# A nanobody against a Pentapetalae carboxypeptidase

Target carboxypeptidase: MSVLIGELVKSGIRVLIYSGDQDSIIPLTSTQTLVNGLAEDLGLQTNVPYRVWFEEKQVAGWTQAYSDALSYATVRGAGHEAPISQPERSLLLFTSFLTGMPLPKA

Starting nanobody, numbered sequentially along its chain: QVQLQESGGGLVQAGGSLRLTCALSERSSNLQRMGWFRQPPGKEREFVASLDVRYGTPHYTDSVKGRFTISRDNAENTLYLQMNSLKTEDTAVYYCAAAFGYTGGIPLLLQYWGQGTQVTVSS

Here is the predicted structure of the unmutated complex.
């Protein structure tokens, strides 16, 4: 799975990987480990340090991004299907990804 | 593999209308979101409008609310941007973008961009 994602990143496709922090099917720590390992294997530089992000002035999760190619974010309060369990936070996350704009810092 | 092709750009007078079209080369149950973005001369690319594929919920940047309408034709695999009451500030290269979910259990989005179409609004 990570090899396929790596080939997509190398081909110039932008990739967002996200985790609901209530996801009982895929633990958040497993996804984070995969993303960190992928970024290292591809030699990507961190351009957004690991930080919290906000939605409507509330903590919405954590995020980290690498070289405009690979983004990682958690969605606070989301389960396995984040758009269903946290639609407003997922919308902000996906819109920010599409625009290339940083997730809110406050 | 996945290709986005914009059309419908051109020269139009202020107050006029244009309809942009974005043809997506593949149908996919993994399509999550489509959107329109623009790059004004000498400025960074900025968000214009987006559409959630599953729920059909549109979102717009404030400067275009009430003037622009995003819509999608599932049968034609086509995204539209209807631009009314155009202003000189709307002059930009307009890009279509699509975000796909990955099949395989990892929650991810993959983003593809079109080549852009020029919109020029003259006074």
């Amino acid at each position: 799975m990570s090899v396929l994602i790596g080939e997509l990143v190398k081909s110039g496709i932008r990739v967002l990987i996200y985790s609901g922090d209530q996801d009982s099917i895929i633990p958040l720590t497993s996804t984070q480990t995969l993303v960190n390992g992928l970024a290292e294997d591809l030699g990507l530089q961190t351009n957004v340090p690991y930080r919290v992000w906000f939605e409507e002035k509330q903590v919405a999760g954590w995020t980290q991004a690498y070289s405009d190619a690979l983004s990682y974010a958690t969605v606070r309060g989301a389960g396995h299907e984040a758009p269903i369990s946290q639609p407003e936070r997922s919308l902000l996350l996906f819109t920010s990804f599409l625009t290339g704009m940083p997730l809110p810092k406050a | 593999q996945v290709q986005l092709q914009e059309s419908g750009g051109g020269l139009v007078q202020a107050g006029g209308s244009l309809r942009l079209t974005c043809a997506l080369s593949e149908r996919s149950s993994n399509l999550q979101r489509m959107g329109w973005f623009r790059q004004p001369p000498g400025k960074e690319r900025e968000f214009v409008a987006s559409l959630d594929v599953r729920y059909g919920t549109p979102h717009y940047t404030d400067s275009v609310k009430g003037r622009f309408t995003i819509s999608r034709d599932n049968a034609e695999n086509t995204l539209y941007l209807q631009m009314n009451s155009l202003k000189t500030e709307d002059t930009a290269v307009y890009y279509c973008a699509a975000a796909f979910g990955y099949t395989g259990g990892i929650p991810l989005l993959l983003q593809y961009w079109g080549q852009g179409t020029q919109v020029t609004v003259s006074s």

All structures and outcomes here were predicted by computation, and none was measured.

## CDR3 along the target's strands

Round 1 made I106L and L108F in the nanobody's CDR3, where I106 touched target M1 and L108 lay against target I17. The result was a large predicted loss. The variant could not be placed confidently on the target, leaving no contacts to interpret, though the bulky ring at 108 may have fitted poorly beside the strand.

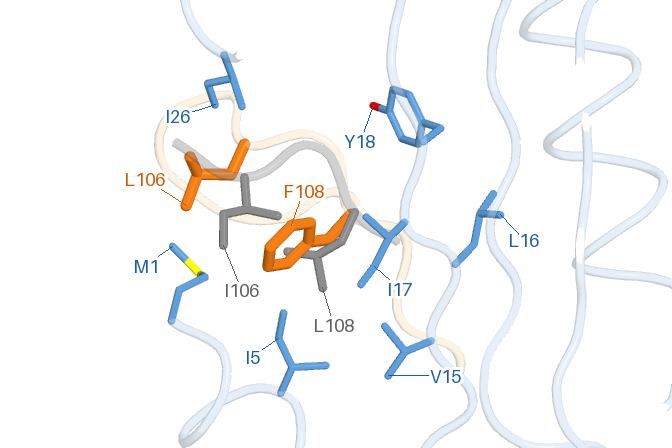
L108F and I106L near target M1, I5 and I17, with old side chains gray, new ones orange and target residues blue. In every panel, a dashed line is a polar contact in that particular model; the description keeps to bonds found in a majority of the models.

Round 2 combined R54Y in CDR2 with L110R. R54 grazed target I84, while L110 nestled among target L8, I13 and V15. Predicted affinity fell, and no reliable binding mode emerged. Putting a charge into that hydrophobic cluster was the likelier cause.

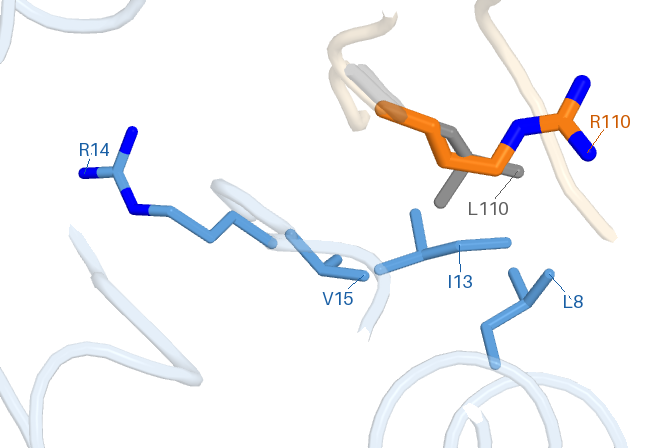
L110R beside target L8, I13 and V15.

P107D and L109G came in round 3. The backbone of P107 hydrogen-bonded to that of target Y18; L109 paired similarly with target L16 and rested on target F94 and F97. A large predicted loss followed, with the pose uncertain. Glycine probably left a cavity and loosened the pairing, and aspartate may have been unwelcome near target E81.

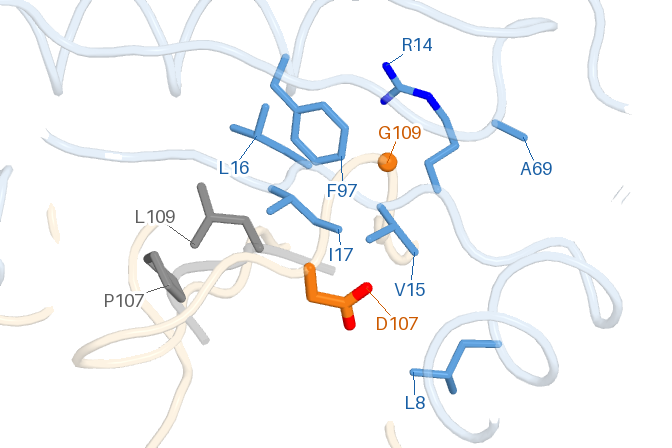
L109G and P107D, overlaid on the earlier design's pose, with target L16, I17 and F97.

Round 4 introduced P107R and Q111P. P107 leaned on target Y18, and Q111 touched target R14, F97 and L98, hydrogen-bonding to R14's backbone and side chain and to L98's backbone. Predicted affinity rose sharply, making this variant the incumbent, the best design so far and the base for further substitutions. R107 kept the Y18 contacts, added packing and hydrogen bonds with target H80, and formed a salt bridge with target E81. P111 retained the packing but not the hydrogen bonds. Arginine's reach and proline's rigidity could each have helped.

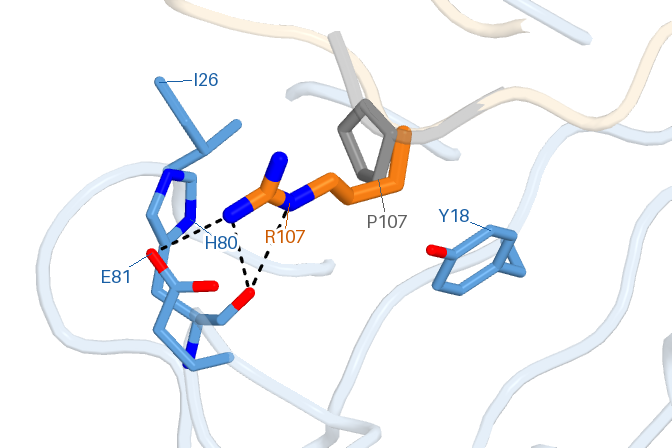
P107R with target Y18, H80 and E81.

## The helical face and the H80 loop

In round 5, R33L altered a CDR1 residue lying on target F94, and I106Y one touching target M1. This brought a large predicted loss. L33 still met F94, and Y106 spread onto target I26, T31 and L34, but binder F37, S50 and A99 all left F94. The larger ring may have pushed the nanobody off that helix.

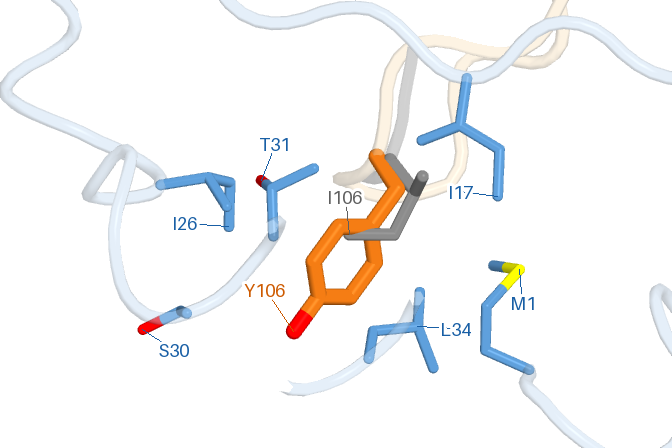
I106Y among target M1, I26, T31 and L34.

Round 6 paired the CDR3 substitutions A99L and L108V. A99 touched target F94, and L108 contacted target I5 and I17. The pair gave a predicted gain and became the incumbent. Binder L99 extended across target F94, F97 and L98, while V108 kept I5 but left I17. Leucine plausibly covered the hydrophobic helix better, and β-branched valine suits an extended backbone.

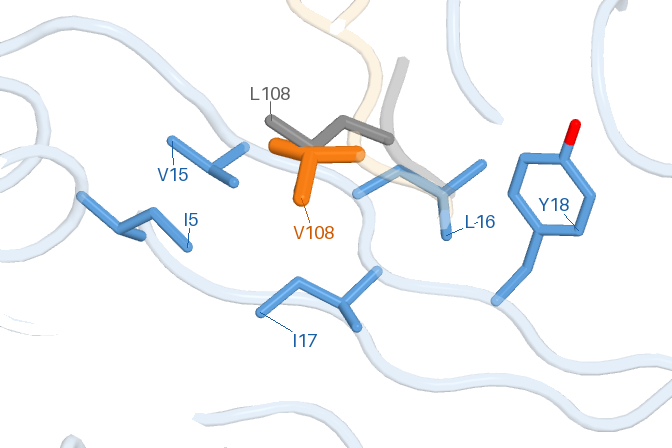
L108V near target I5, V15 and I17.

A98K and R107M made up round 7. Binder A98 only brushed target L98, whereas R107 engaged target Y18, H80 and E81. Predicted affinity fell steeply. K98 found no stable partner, and M107 held only Y18. Methionine has much of arginine's length without its polar tip, which probably explained the lost hold on the loop.

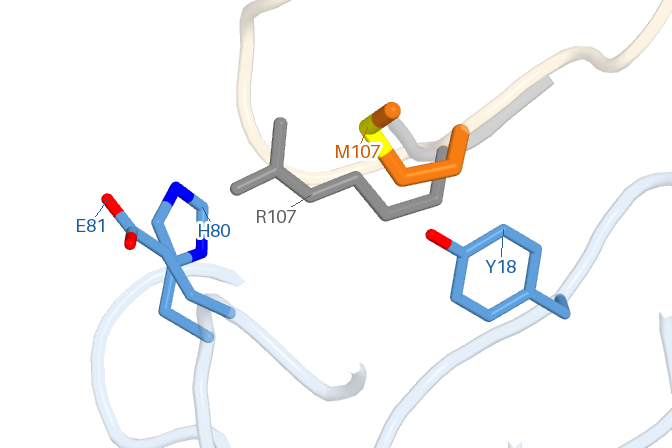
R107M with target Y18, H80 and E81.

Round 8 tested Y55V in CDR2 and Y112G in CDR3. Y55 hydrogen-bonded to target E81 and lay against target I84; Y112 had marginal contact with target I13. The outcome was a predicted loss. V55 scarcely reached I84, and G112 made no lasting contact. Losing the hydroxyl and ring at 55 seemed the more direct cost, though glycine may also have slackened CDR3.

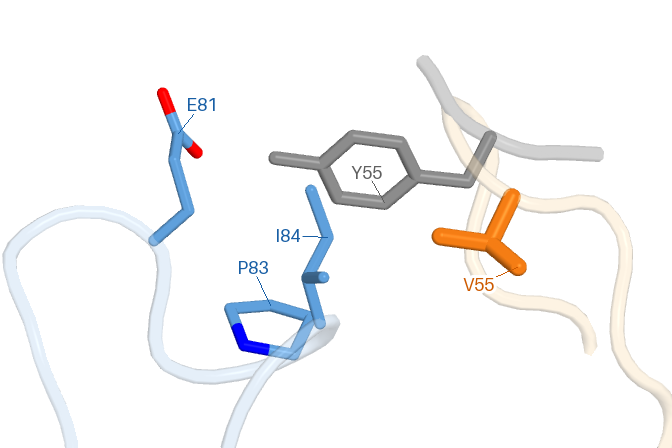
Y55V near target E81 and I84.

Round 9 brought R107A, at the residue spanning target Y18, H80 and E81, and P111L, at the one resting on target R14 and F97. The predicted loss was large. A107 kept only Y18. L111 restored the backbone hydrogen bond to R14, but binder R33 left target F94, and framework F37 and F47 left target T95. Both a weaker hold on the loop and a slip along the helix may have contributed.

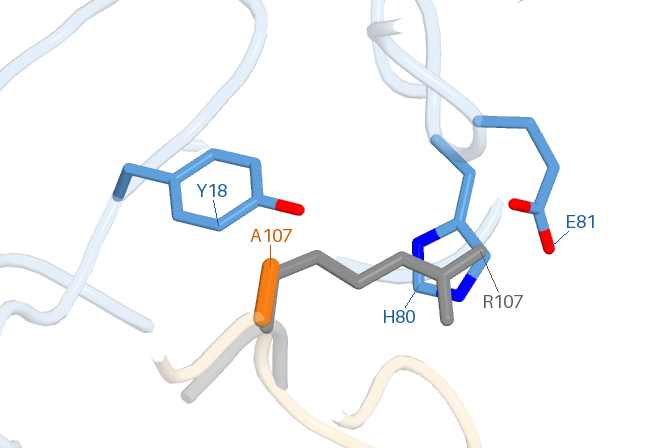
R107A with target Y18, H80 and E81.

Round 10 applied R33K and L99S. R33 lay on target F94, and binder L99 covered target F94, F97 and L98. Predicted affinity dropped. Both new residues still touched F94, but S99 reached neither F97 nor L98. Since lysine preserved the charge and contact at 33, the small polar serine was the stronger suspect.

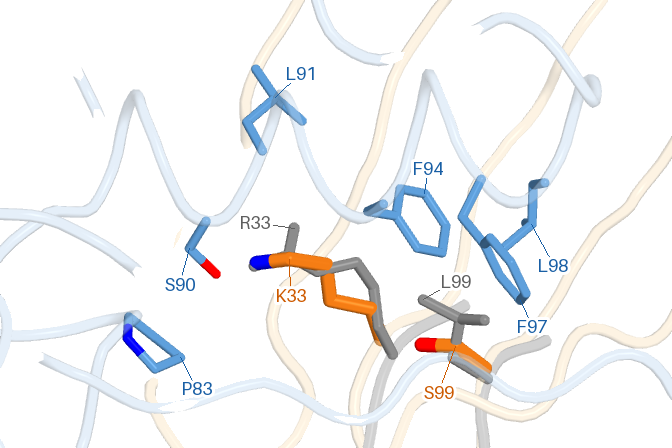
L99S and R33K near target F94, F97 and L98.

## CDR3 between target H80 and R14

In round 11, V108L changed the residue against target I5, and P111M the one against target R14 and F97. A large predicted loss resulted. L108 kept I5, while M111 added target L98 and a backbone hydrogen bond to R14. As in round 9, however, binder R33 left target F94 and the framework left target T95, suggesting that proline helped set the nanobody's position on the helix.

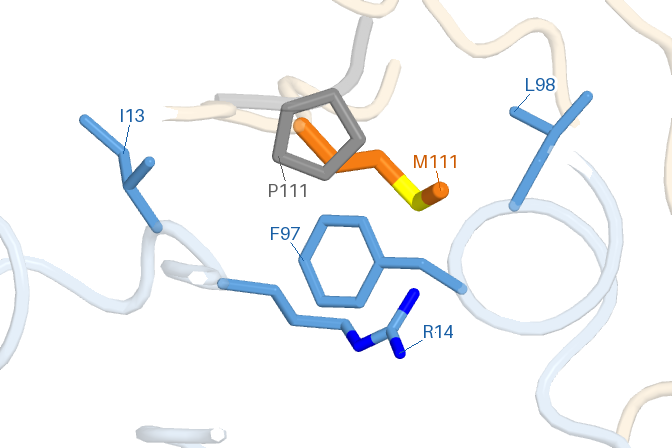
P111M beside target R14, F97 and L98.

Round 12 combined R107P and P111F, replacing the side chains that met target Y18, H80 and E81 and target R14 and F97, respectively. Predicted affinity fell. P107 still touched Y18 and H80 but lost the polar links to the loop, and F111 spread onto target L93, F94 and L98. The nanobody shifted, breaking binder R54's salt bridge to E81 and Y55's contact with target I84. Accommodating the ring may have cost these CDR2 contacts.

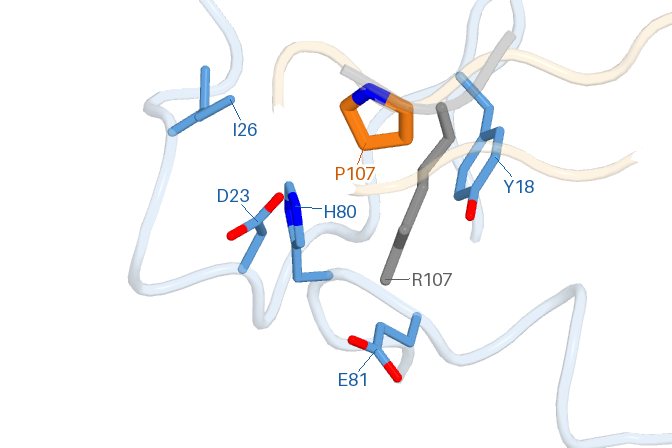
R107P with target Y18, H80 and E81.

R107V and V108L were tried in round 13, where R107 engaged target Y18, H80 and E81, and V108 touched target I5. Together they produced a large predicted loss. L108 added target V15, but V107 retained only Y18. Extra hydrophobic contact apparently could not make up for releasing the loop.

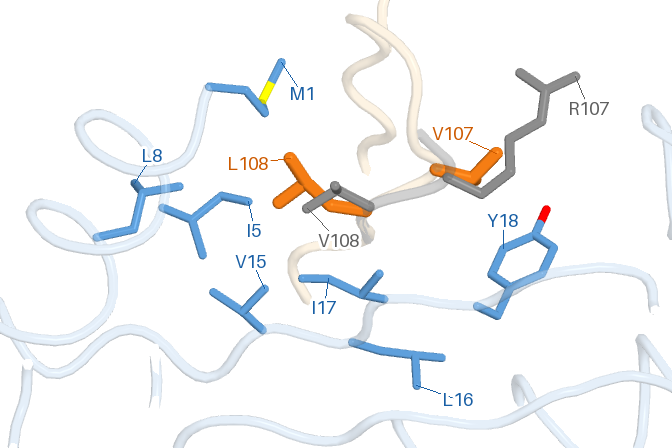
R107V and V108L near target I5, V15 and Y18.

Round 14 joined V108L, beside target I5, with P111I, beside target R14 and F97. Predicted affinity fell sharply, and the variant had no dependable pose. Leucine at 108 had been compatible with the round 4 gain, so replacing proline was perhaps the greater problem.

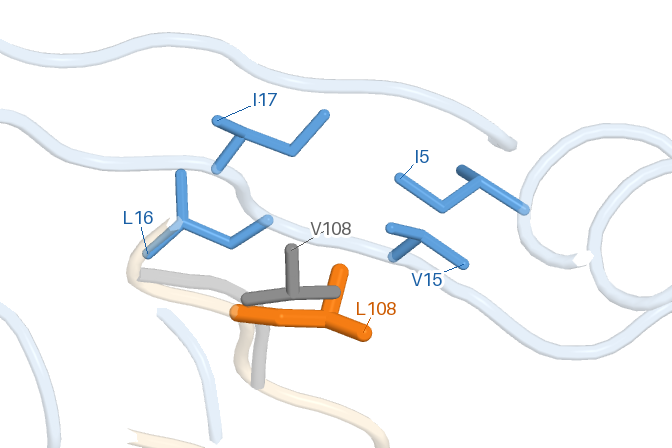
V108L near target I5, V15 and I17.

## CDR3 and the target's N-terminal region

Round 15 made Y102P and R107H. In CDR3, Y102 lay on target M1, while R107 contacted target Y18, H80 and E81. Predicted affinity rose, and this variant became the incumbent. P102 barely reached M1. H107 kept the Y18 contacts, the packing on H80 and the hydrogen bond to H80's backbone, but gave up the other polar links, including the salt bridge. The contacts did not explain the gain; proline may have stiffened CDR3 in a useful shape.

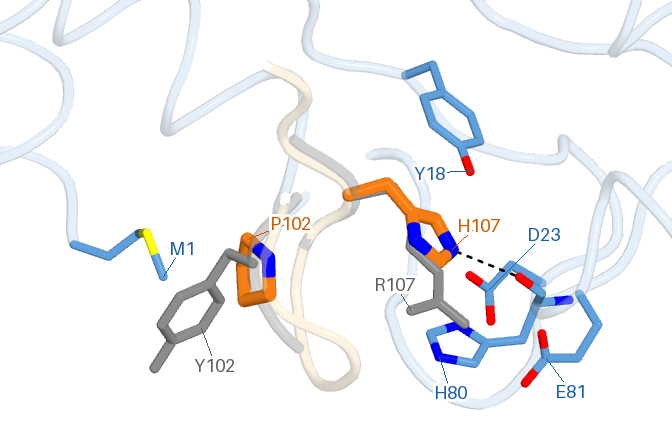
R107H and Y102P with target M1, Y18, H80 and E81.

Round 16 introduced L109M and P111L. L109 paired with target L16's backbone and packed against target L16, Y18 and F94; P111 rested on target R14 and F97. The predicted loss was large, and the pose could not be established. Both substitutions added flexibility to a segment that probably needed to hold its shape.

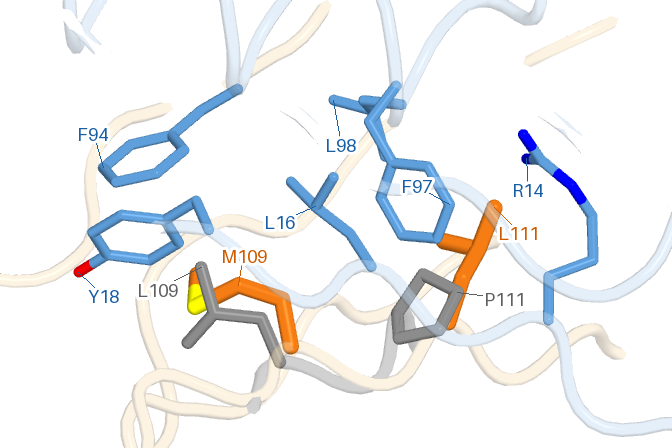
L109M and P111L near target R14, L16, F94 and F97.

G105S and V108G formed round 17. G105 in CDR3 skimmed target I26 and H80, and V108 touched target I5 and I17. Predicted affinity dropped steeply, with no trustworthy placement. Glycine at 108 would remove packing and loosen the paired backbone, while serine might have hindered a turn at 105.

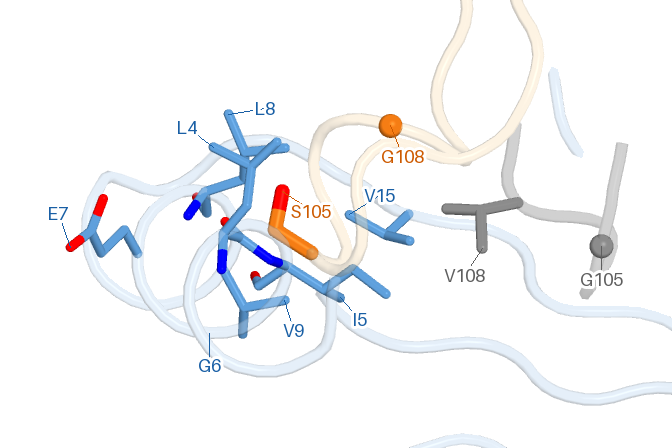
V108G and G105S, overlaid on the earlier design's pose, with target I5, L8 and V15.

Round 18 tested L99A and P102F. Binder L99 spanned target F94, F97 and L98, and P102 only grazed target M1. The pair gave a predicted loss. F102 contacted target M1, L4 and I5, but A99 kept just F94, and binder V108 lost I5. Reduced cover of the helix, lost rigidity or both may have outweighed the new packing.

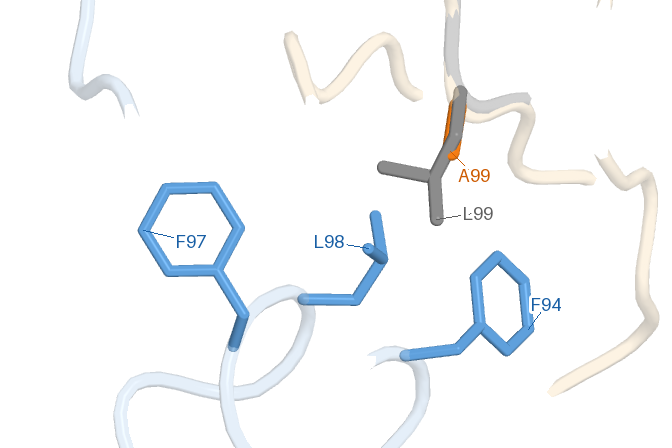
L99A beside target F94, F97 and L98.

## The whole interface

The best design was the round 15 variant, carrying A99L, Y102P, P107H, L108V and Q111P. It showed a large predicted gain over the start, and its interface was modelled with confidence.

Final nanobody: QVQLQESGGGLVQAGGSLRLTCALSERSSNLQRMGWFRQPPGKEREFVASLDVRYGTPHYTDSVKGRFTISRDNAENTLYLQMNSLKTEDTAVYYCAALFGPTGGIHVLLPYWGQGTQVTVSS

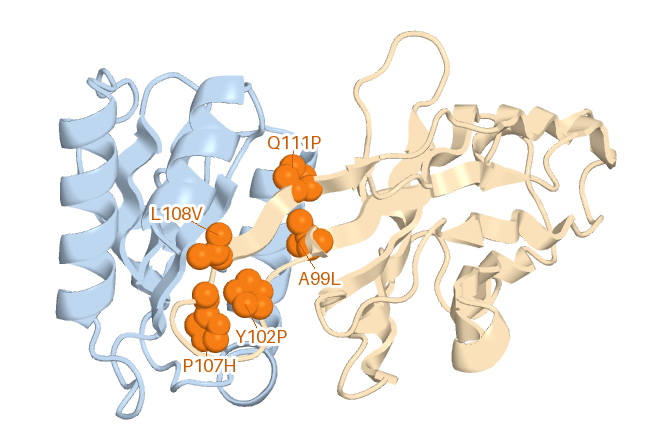
The final complex, with the target pale blue, the nanobody pale orange and side chains that differ from the start as orange spheres.

Because substitutions came in pairs, preferences at single positions remain inferences. The predictions favored an extended CDR3 whose backbone paired with target Y18 and L16 through binder positions 107 and 109. Around that pairing they favored aliphatic side chains: valine at 108 against target I5 and I17, leucine at 109 against target L16 and F94, and leucine at 110 against target L8 and I13.

Position 107 did best with histidine or arginine, which could both pack on target H80 and hydrogen-bond to its backbone; a salt bridge from this position was dispensable. Nearby, binder R54 and Y55 supplied polar partners for target E81. On the hydrophobic helix bearing target F94, F97 and L98, the predictions favored leucine at binder 99 and proline at 111, supported by R33 and the framework aromatics F37 and F47. Proline at 102 also belonged to the best design, despite little contact.

The predictions argued against glycine at 108 or 109, charge at 110, small residues at 99, aliphatic or acidic residues at 107, and hydrophobic replacements for P111. Aromatic rings at 102, 106 or 111 added local contacts yet accompanied predicted losses, so added bulk is best judged by what it displaces elsewhere in the interface.